# Fitting a helical minibinder to the protease Prp

How can a small protein hold a surface where greasy side chains lie among polar and charged ones? Covering the former can favor binding, but covering the latter strips away water that they need replaced by a partner. A largely helical site on the ribosomal processing cysteine protease Prp, from the Terrabacteria group, poses this problem for a 93-residue minibinder. All structures and binding effects here are computed, and none is measured in a laboratory.

Target sequence: MIKYKVTKCDDEYKIEVKGHANQNPYGSDIVCASVSTALIMTYNLLERLNLFRCNITAPVCEEGLFSLNMKLSDNTLKEILNNLSDSLDMLASAYPKYIKSEK

Starting binder: HESSSDDADDKLVKALMKILNKYIDLLEKLEDNGIDQDKLEEAVVSFAKVLIETLKKAGPDAARRFKEQAKEVFKKRKGSKLAKAFLEVLEEA

The two are predicted to dock like this:
């Protein structure tokens, strides 16, 4: 099961995505590919727009662990990160057996 | 059905299309807010190439079905330069 936690306040955004579904031929493989796509697209966009200058901590992008902790000093950054959490929320709603939001 | 792999491919393509639609909506909003068009187009082209290669590894039918569905969705985004850039990558692949 993939679990993600989004912590937002006025000037900070923190997201952590953990887990892997290694052996399910249907739901977990689709969810893993979809989550990885959302994470990679977000990461690459942040990099191309030089928005990693807003990091509070170094980003983590490893197998089974993705982590961002960023200062929301830029409305563009807020929009990009909200799109990521919205995409993960959409996947959790569609595939509740395979991906879940932690609060 | 033609096979269970066709059903799995359809579900993968559907999930990825939803994510892509949200991403293109985001990029169009950033474009409207004055973010450099060249940077946004570079991002779109790069992601399209990586995504197509990933889908080809999952299966040639998944890549083809994704390409077909993306063309349908992006035809509805007439006037979008980012959608045109993405479609150009799809047609070359």
């Amino acid at each position: 099961m993939i679990k993600y936690k989004v912590t937002k306040c006025d000037d900070e955004y923190k997201i952590e995505v953990k887990g892997h579904a290694n052996q399910n031929p249907y739901g977990s493989d689709i969810v893993c590919a979809s989550v990885s796509t959302a994470l990679i697209m977000t990461y690459n966009l942040l990099e191309r727009l030089n928005l990693f200058r807003c990091n509070i901590t170094a980003p983590v992008c490893e197998e089974g662990l993705f982590s961002l902790n960023m200062k929301l000093s830029d409305n563009t950054l807020k929009e990009i990160l909200n799109n990521l959490s919205d995409s993960l929320d959409m996947l959790a709603s569609a595939y509740p057996k395979y991906i879940k939001s932690e609060k | 059905h033609e096979s269970s792999s066709d059903d799995a491919d359809d579900k993968l393509v559907k999930a990825l299309m939803k994510i892509l639609n949200k991403y293109i909506d985001l990029l169009e909003k950033l474009e409207d807010n004055g973010i450099d068009q060249d940077k946004l187009e570079e991002a779109v082209v790069s992601f399209a190439k990586v995504l197509i290669e990933t889908l080809k590894k999952a299966g040639p039918d998944a890549a083809r079905r994704f390409k077909e569905q993306a063309k349908e969705v992006f035809k509805k985004r007439k006037g979008s330069k980012l959608a045109k850039a993405f479609l150009e990558v799809l047609e070359e692949a």

The starting binder is the first running best, and every mutation is made in the binder.

## Helix 1 and its neighbors

Problem 1. What is the predicted effect of L16G+K22G+Y23W+L51I on binding?

Solution. Negative, and strongly so. Before the change, L16 touches target S34 and T37, K22 lies along target D86, S87 and M90, Y23 meets target M41, and L51 meets target T37. The variant has no reliable placement. Glycines remove side chains and loosen helices, a plausible cause, though the individual effects cannot be separated.

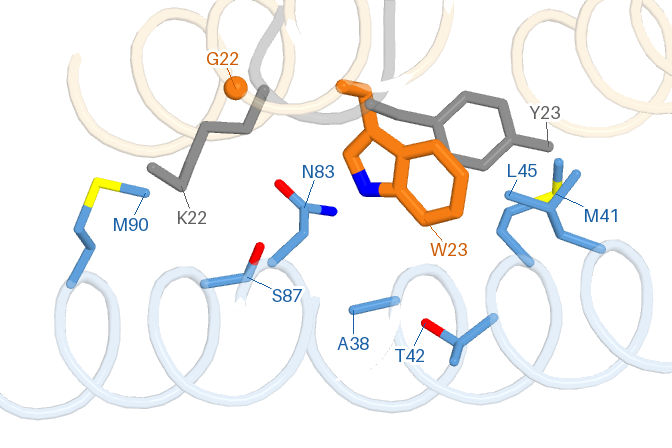
Y23W and K22G near target M41, S87 and M90, with old side chains gray, new ones orange and target residues blue. Dashes in these pictures mark polar contacts in a single prediction; the text goes by what most predictions agree on, which may be fewer bonds.

Problem 2. Is L20Q+L26Q+K29E+E42T predicted to gain or lose affinity compared with the running best?

Solution. It loses a great deal of predicted affinity, and its position becomes uncertain. L20 has no steady target contact to lose, but the other mutations make L26 polar against target E79, I80 and N83, put an acid beside target E79, and remove the E42 salt bridge to target R48. Any of these could hurt.

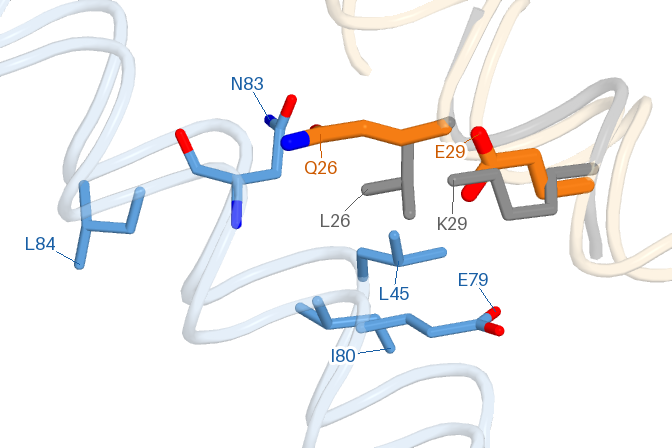
L26Q and K29E near target E79, I80 and N83, with the variant laid onto the earlier design's pose.

Problem 3. Would L26Y strengthen the binder's modelled grip?

Solution. No, it weakens the modelled grip severely. Leucine fits against target E79, I80 and N83, whereas tyrosine leaves no dependable binding pose. Since this mutation acts alone, the site probably lacks room for a large, rigid ring.

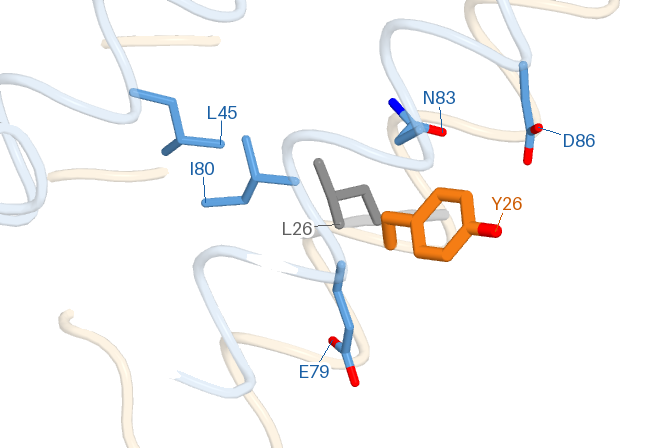
L26Y near target E79, I80 and N83.

Problem 4. How is A8D+K22R+L26P+F47Q predicted to affect binding?

Solution. Negatively, by a wide margin, with no convincing complex. A8 only grazes target I30, and arginine keeps the charge at position 22. Likelier culprits are proline, which disrupts helix 1 where L26 meets target I80, and glutamine, which replaces the ring of F47 against target M41.

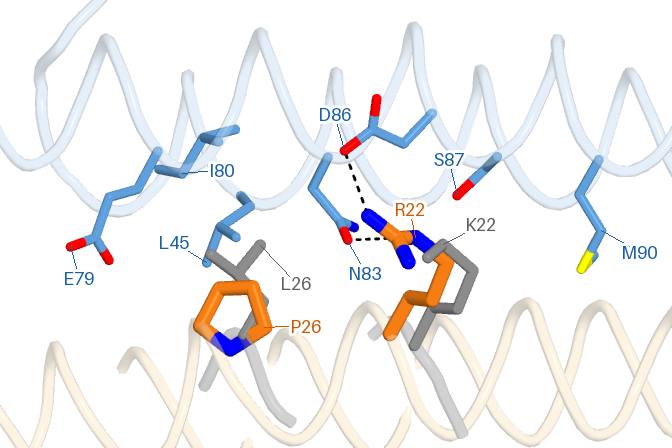
K22R and L26P near target I80, N83, S87 and M90.

## The face of helix 2

Problem 5. Does S46D gain or lose predicted affinity?

Solution. It gains predicted affinity and becomes the running best. Serine scarcely reaches target R48, while aspartate rests against it and forms a salt bridge, joining E42 at that positive charge. This pairing probably explains the gain. Binder T54 also picks up a hydrogen bond to target T37, although L16 leaves target S34 and I35 leaves target L49.

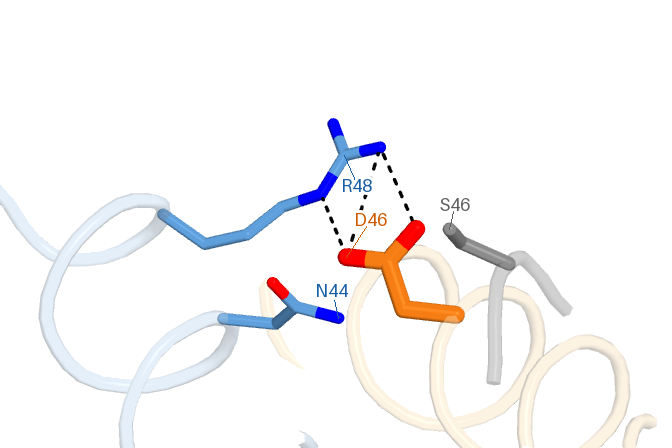
S46D near target N44 and R48.

Problem 6. Would F47K be expected to tighten the grip?

Solution. No, the expected grip is far weaker. Lysine still reaches target M41 and adds target T37, but it probably pays for burying a charge where the ring lay. Hydrogen bonds from binder N33 to target E79 and from T54 to target T37 disappear, and a new salt bridge from K29 to target E79 does not compensate.

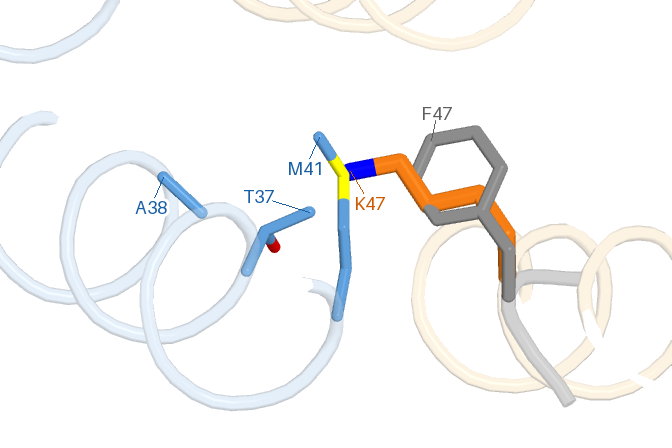
F47K near target T37 and M41.

## Along the length of helix 1

Problem 7. What is the predicted effect of A8V+L12F+L26A+L30M?

Solution. Neutral, so the running best stays. V8 settles on target I30, and F12 adds target A33. A26 gives up the leucine's contacts, while M30 keeps target T76 and I80 but loses E79. Binder Y23 gains hydrogen bonds to target T42 and the backbone of target A38. Gains may offset losses, and position 26 apparently tolerates shrinking in this company.

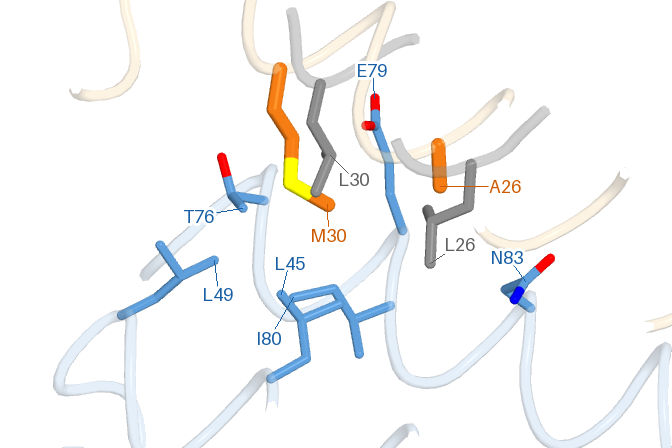
L30M and L26A near target T76, E79, I80 and N83.

Problem 8. Is affinity predicted to rise or fall with A8R+I19L+K22R+V50T?

Solution. Neither; predicted affinity is conserved, and the variant is set aside. R8 leans on target I30, and L19 keeps target S34 while trading M41 and L91 for T37 and M90. R22 and T50 retain their predecessors' partners, as suits such similar shapes.

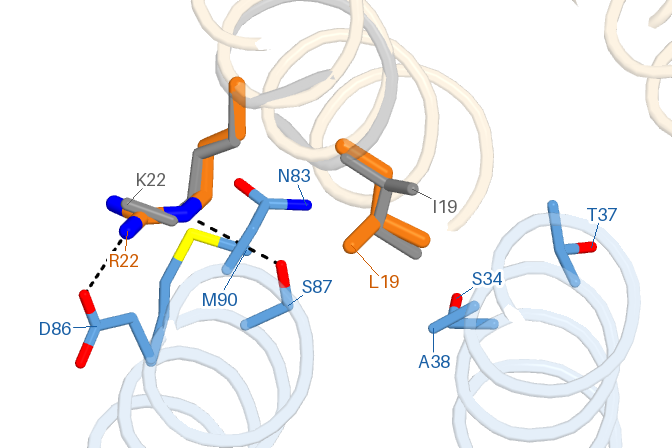
I19L and K22R near target S34, T37, S87 and M90.

Problem 9. Would K22V+K29A+K39R+V50T strengthen the modelled hold?

Solution. No, it greatly weakens the modelled hold. V22 gives up target D86, S87 and M90, making only a backbone hydrogen bond to target N83, and A29 loses target E79. R39 still touches target L49, and T50 still meets target T37 and I40. Shortening the lysines at 22 and 29 is the likeliest cause, since their long chains supply both contact surface and positive charge near acids.

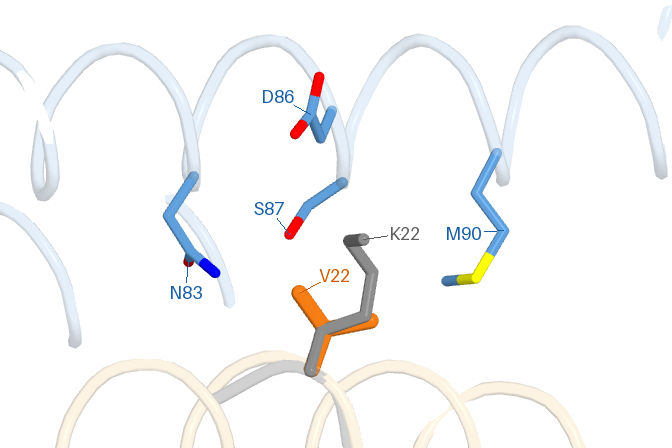
K22V near target N83, D86, S87 and M90.

Problem 10. What does K11L do to predicted binding?

Solution. Little; the running best is unchanged. Lysine brushes target I30 and Y95, and leucine sits more firmly on I30. Elsewhere, target E79 gains a salt bridge with binder K29 but loses binder L30 and N33. Extra hydrophobic contact at position 11 seems to buy little.

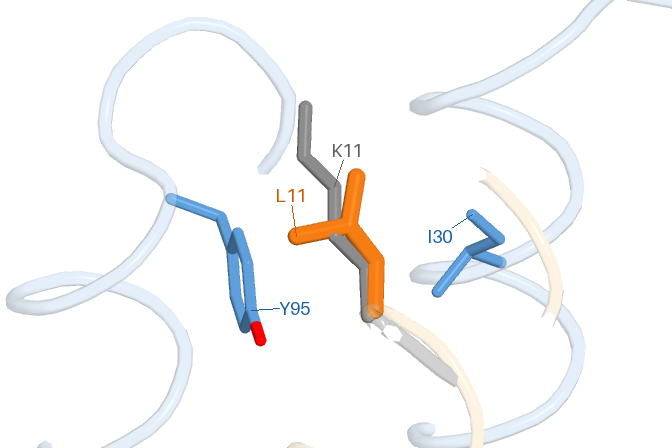
K11L near target I30 and Y95.

Problem 11. Does A8L+L16E+I35D+V50A gain or lose predicted affinity?

Solution. It loses predicted affinity. L8 reaches target Y26, but E16 swaps contact with target T37 for a hydrogen bond to target S34. In the binder's loop, D35 likewise swaps nonpolar contact with target T76 for a hydrogen bond. A50 largely withdraws from target T37 and I40. The new bonds probably cannot repay the lost packing and the cost of desolvating acids.

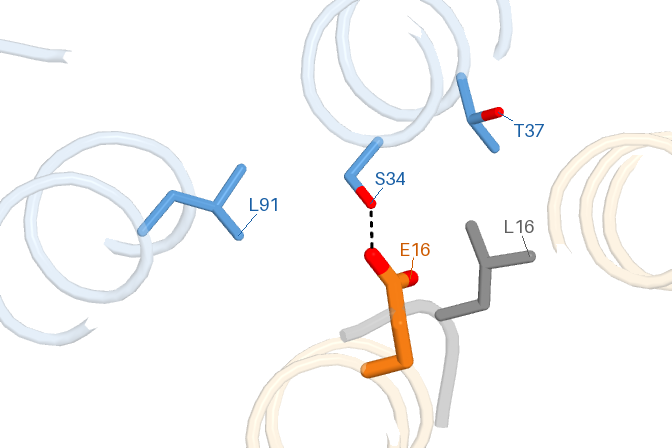
L16E near target S34, T37 and L91.

Problem 12. Would D7K+A15L+Y23F+L27V give a firmer predicted grip?

Solution. Yes, it strengthens predicted binding, and all four mutations enter the running best. A15 touches only target Y95, whereas leucine also reaches target I30, S34 and L91. F23 keeps target M41, though both it and V27 release target L45, and position 7 stays clear of the target. Filling the mostly hydrophobic space around position 15 is an attractive explanation, but no variant isolates it.

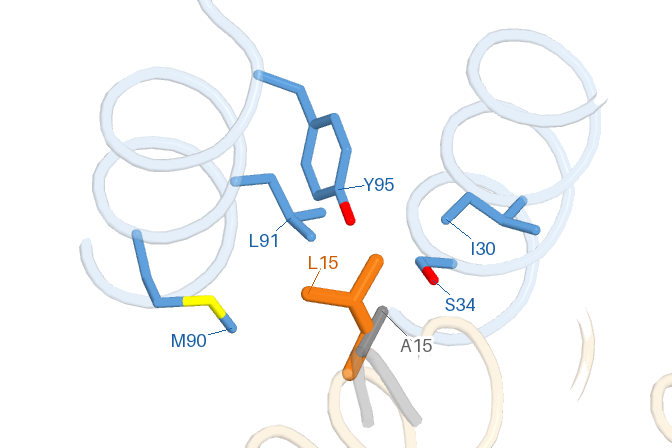
A15L near target I30, S34, L91 and Y95.

## The ends of helix 1 and the loop

Problem 13. What is the predicted effect of A8R+K18Q+N33E+I35V?

Solution. Positive, and this set is carried forward too. Position 8 shifts from target Y26 to I30, Q18 keeps target M90, and V35 keeps target L49 but drops T76. Position 33 moves its hydrogen bond from target E79 to N75, though its new negative charge sits close to E79. These contacts do not clearly explain the gain.

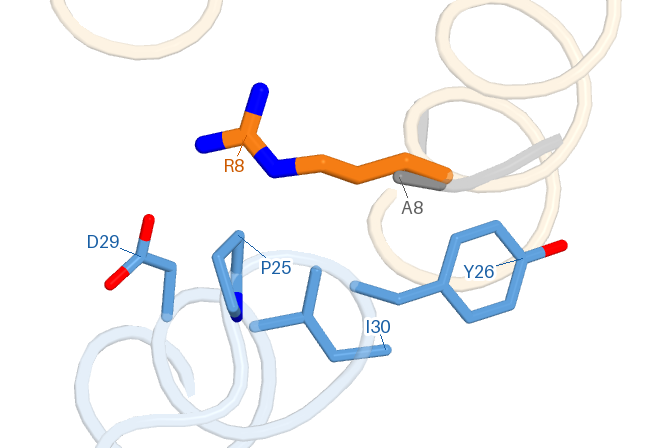
A8R near target Y26, D29 and I30.

Problem 14. Is R8L+L15G+L30H+K39Y predicted to gain or lose affinity?

Solution. It loses predicted affinity heavily and has no trustworthy pose. The mutations disturb R8 at target I30 and K39 at target L49. Probably more damaging, glycine empties the space L15 fills, and histidine puts a polar ring where L30 meets target T76 and I80.

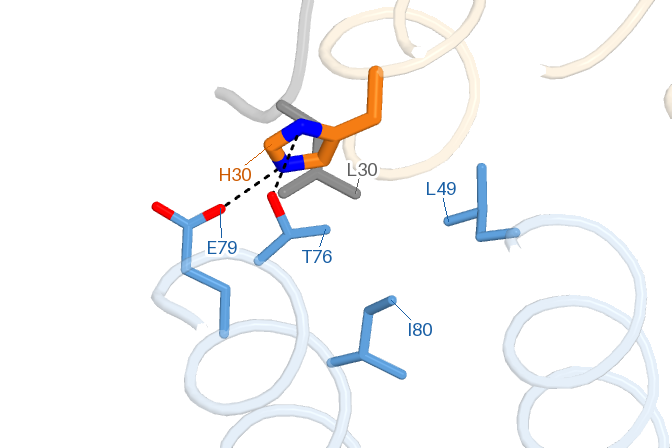
L30H near target L49, T76, E79 and I80.

Problem 15. Would Q37E improve the modelled grip?

Solution. No, modelled binding stays roughly where it was, and Q37 is kept. Neither side chain at this helix 2 position steadily touches the target, so the charge probably faces water. Binder A43 gains contact with target L45, to no evident benefit.

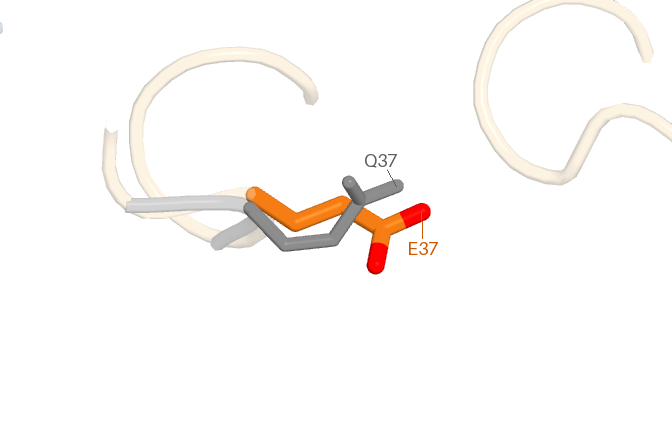
Q37E, with no target residue close enough to be drawn.

Problem 16. How does K11E affect predicted binding?

Solution. It is neutral and is not adopted. Glutamate keeps the lysine's contact with target I30 and adds contact and a hydrogen bond with target Y95. With lysine, leucine and glutamate all tolerated, position 11 appears to be a permissive rim site.

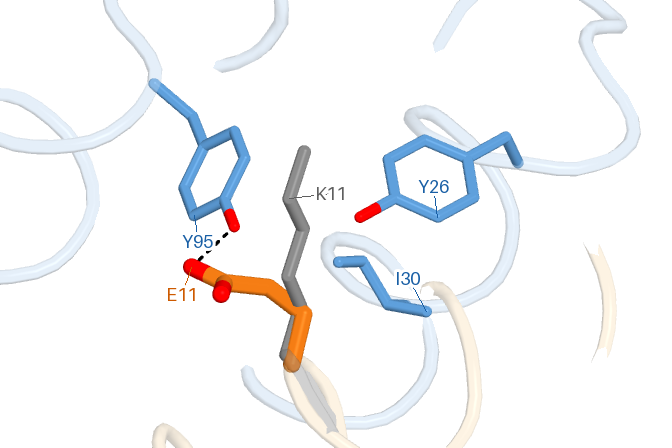
K11E near target Y26, I30 and Y95.

## Both helices together

Problem 17. Does L30P+E33P+E42I+D46Q raise or lower predicted affinity?

Solution. It lowers predicted affinity sharply, leaving the complex poorly defined. Prolines in helix 1 replace L30, against target T76 and I80, and E33, bonded to target N75. Helix 2 loses both acids that pair with target R48. Either kind of damage might suffice.

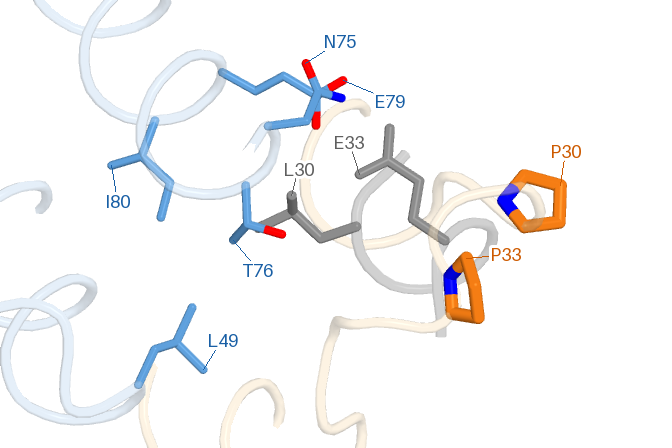
L30P and E33P near target N75, T76, E79 and I80, with the variant laid onto the earlier design's pose.

Problem 18. Would L15Y+L26H+K39E+F47H strengthen the predicted grip?

Solution. No, the predicted grip is much weaker, and no placement is credible. Tyrosine may crowd the space by target L91 and Y95, while histidines bring polarity to target I80 and M41. E39 also reverses the charge beside target L49. The losses with L26Y and F47K make positions 26 and 47 reasonable suspects.

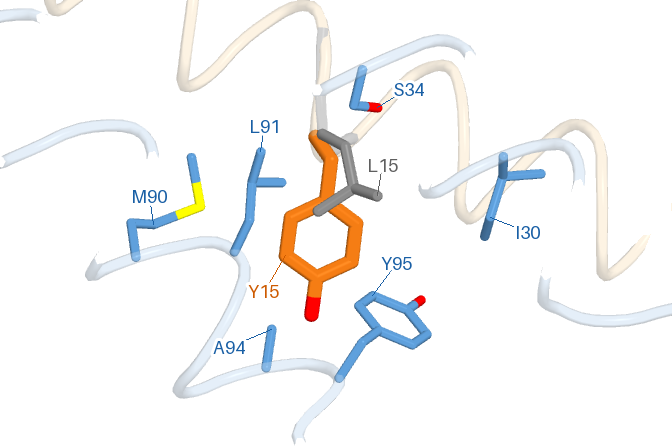
L15Y near target I30, S34, L91 and Y95, with the variant laid onto the earlier design's pose.

## The interface as a whole

The overall best comes from trial 13 and carries D7K+A8R+A15L+K18Q+Y23F+L27V+N33E+I35V+S46D. It is predicted to bind far better than the start, with a confidently modelled interface.

Final binder: HESSSDKRDDKLVKLLMQILNKFIDLVEKLEDEGVDQDKLEEAVVDFAKVLIETLKKAGPDAARRFKEQAKEVFKKRKGSKLAKAFLEVLEEA

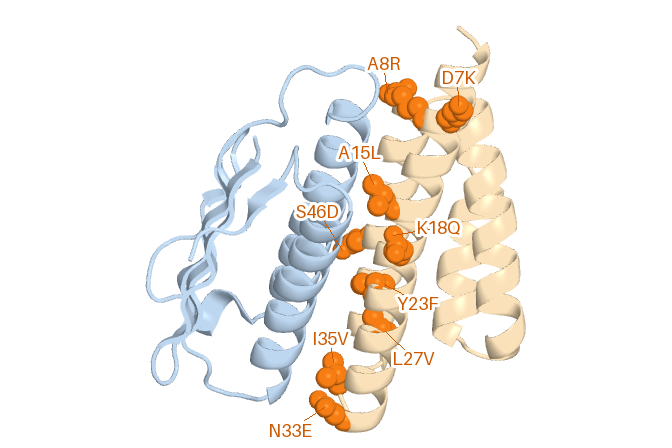
The whole final complex, with the target pale blue, the binder pale orange and side chains that differ from the start as orange spheres.

The predictions favor a hydrophobic face spanning both binder helices. Leucine suits position 15, amid target I30, S34, L91 and Y95, and position 26, against target I80. Nonpolar residues at 16, 19 and 30 cover target T37, S34 and I80 respectively, while aromatic rings at 23 and 47 cover target M41.

Around this face, the predictions favor acids at binder positions 42 and 46 for target R48, a long basic side chain at 22 by target S87, and lysine at 29 by target E79. Binder positions 11 and 37 are forgiving.

The predictions disfavor tyrosine at binder position 26 and lysine at 47. Less directly, because those mutations come in groups, they also argue against glycine or proline within helix 1 and against trading nonpolar packing for buried polar groups.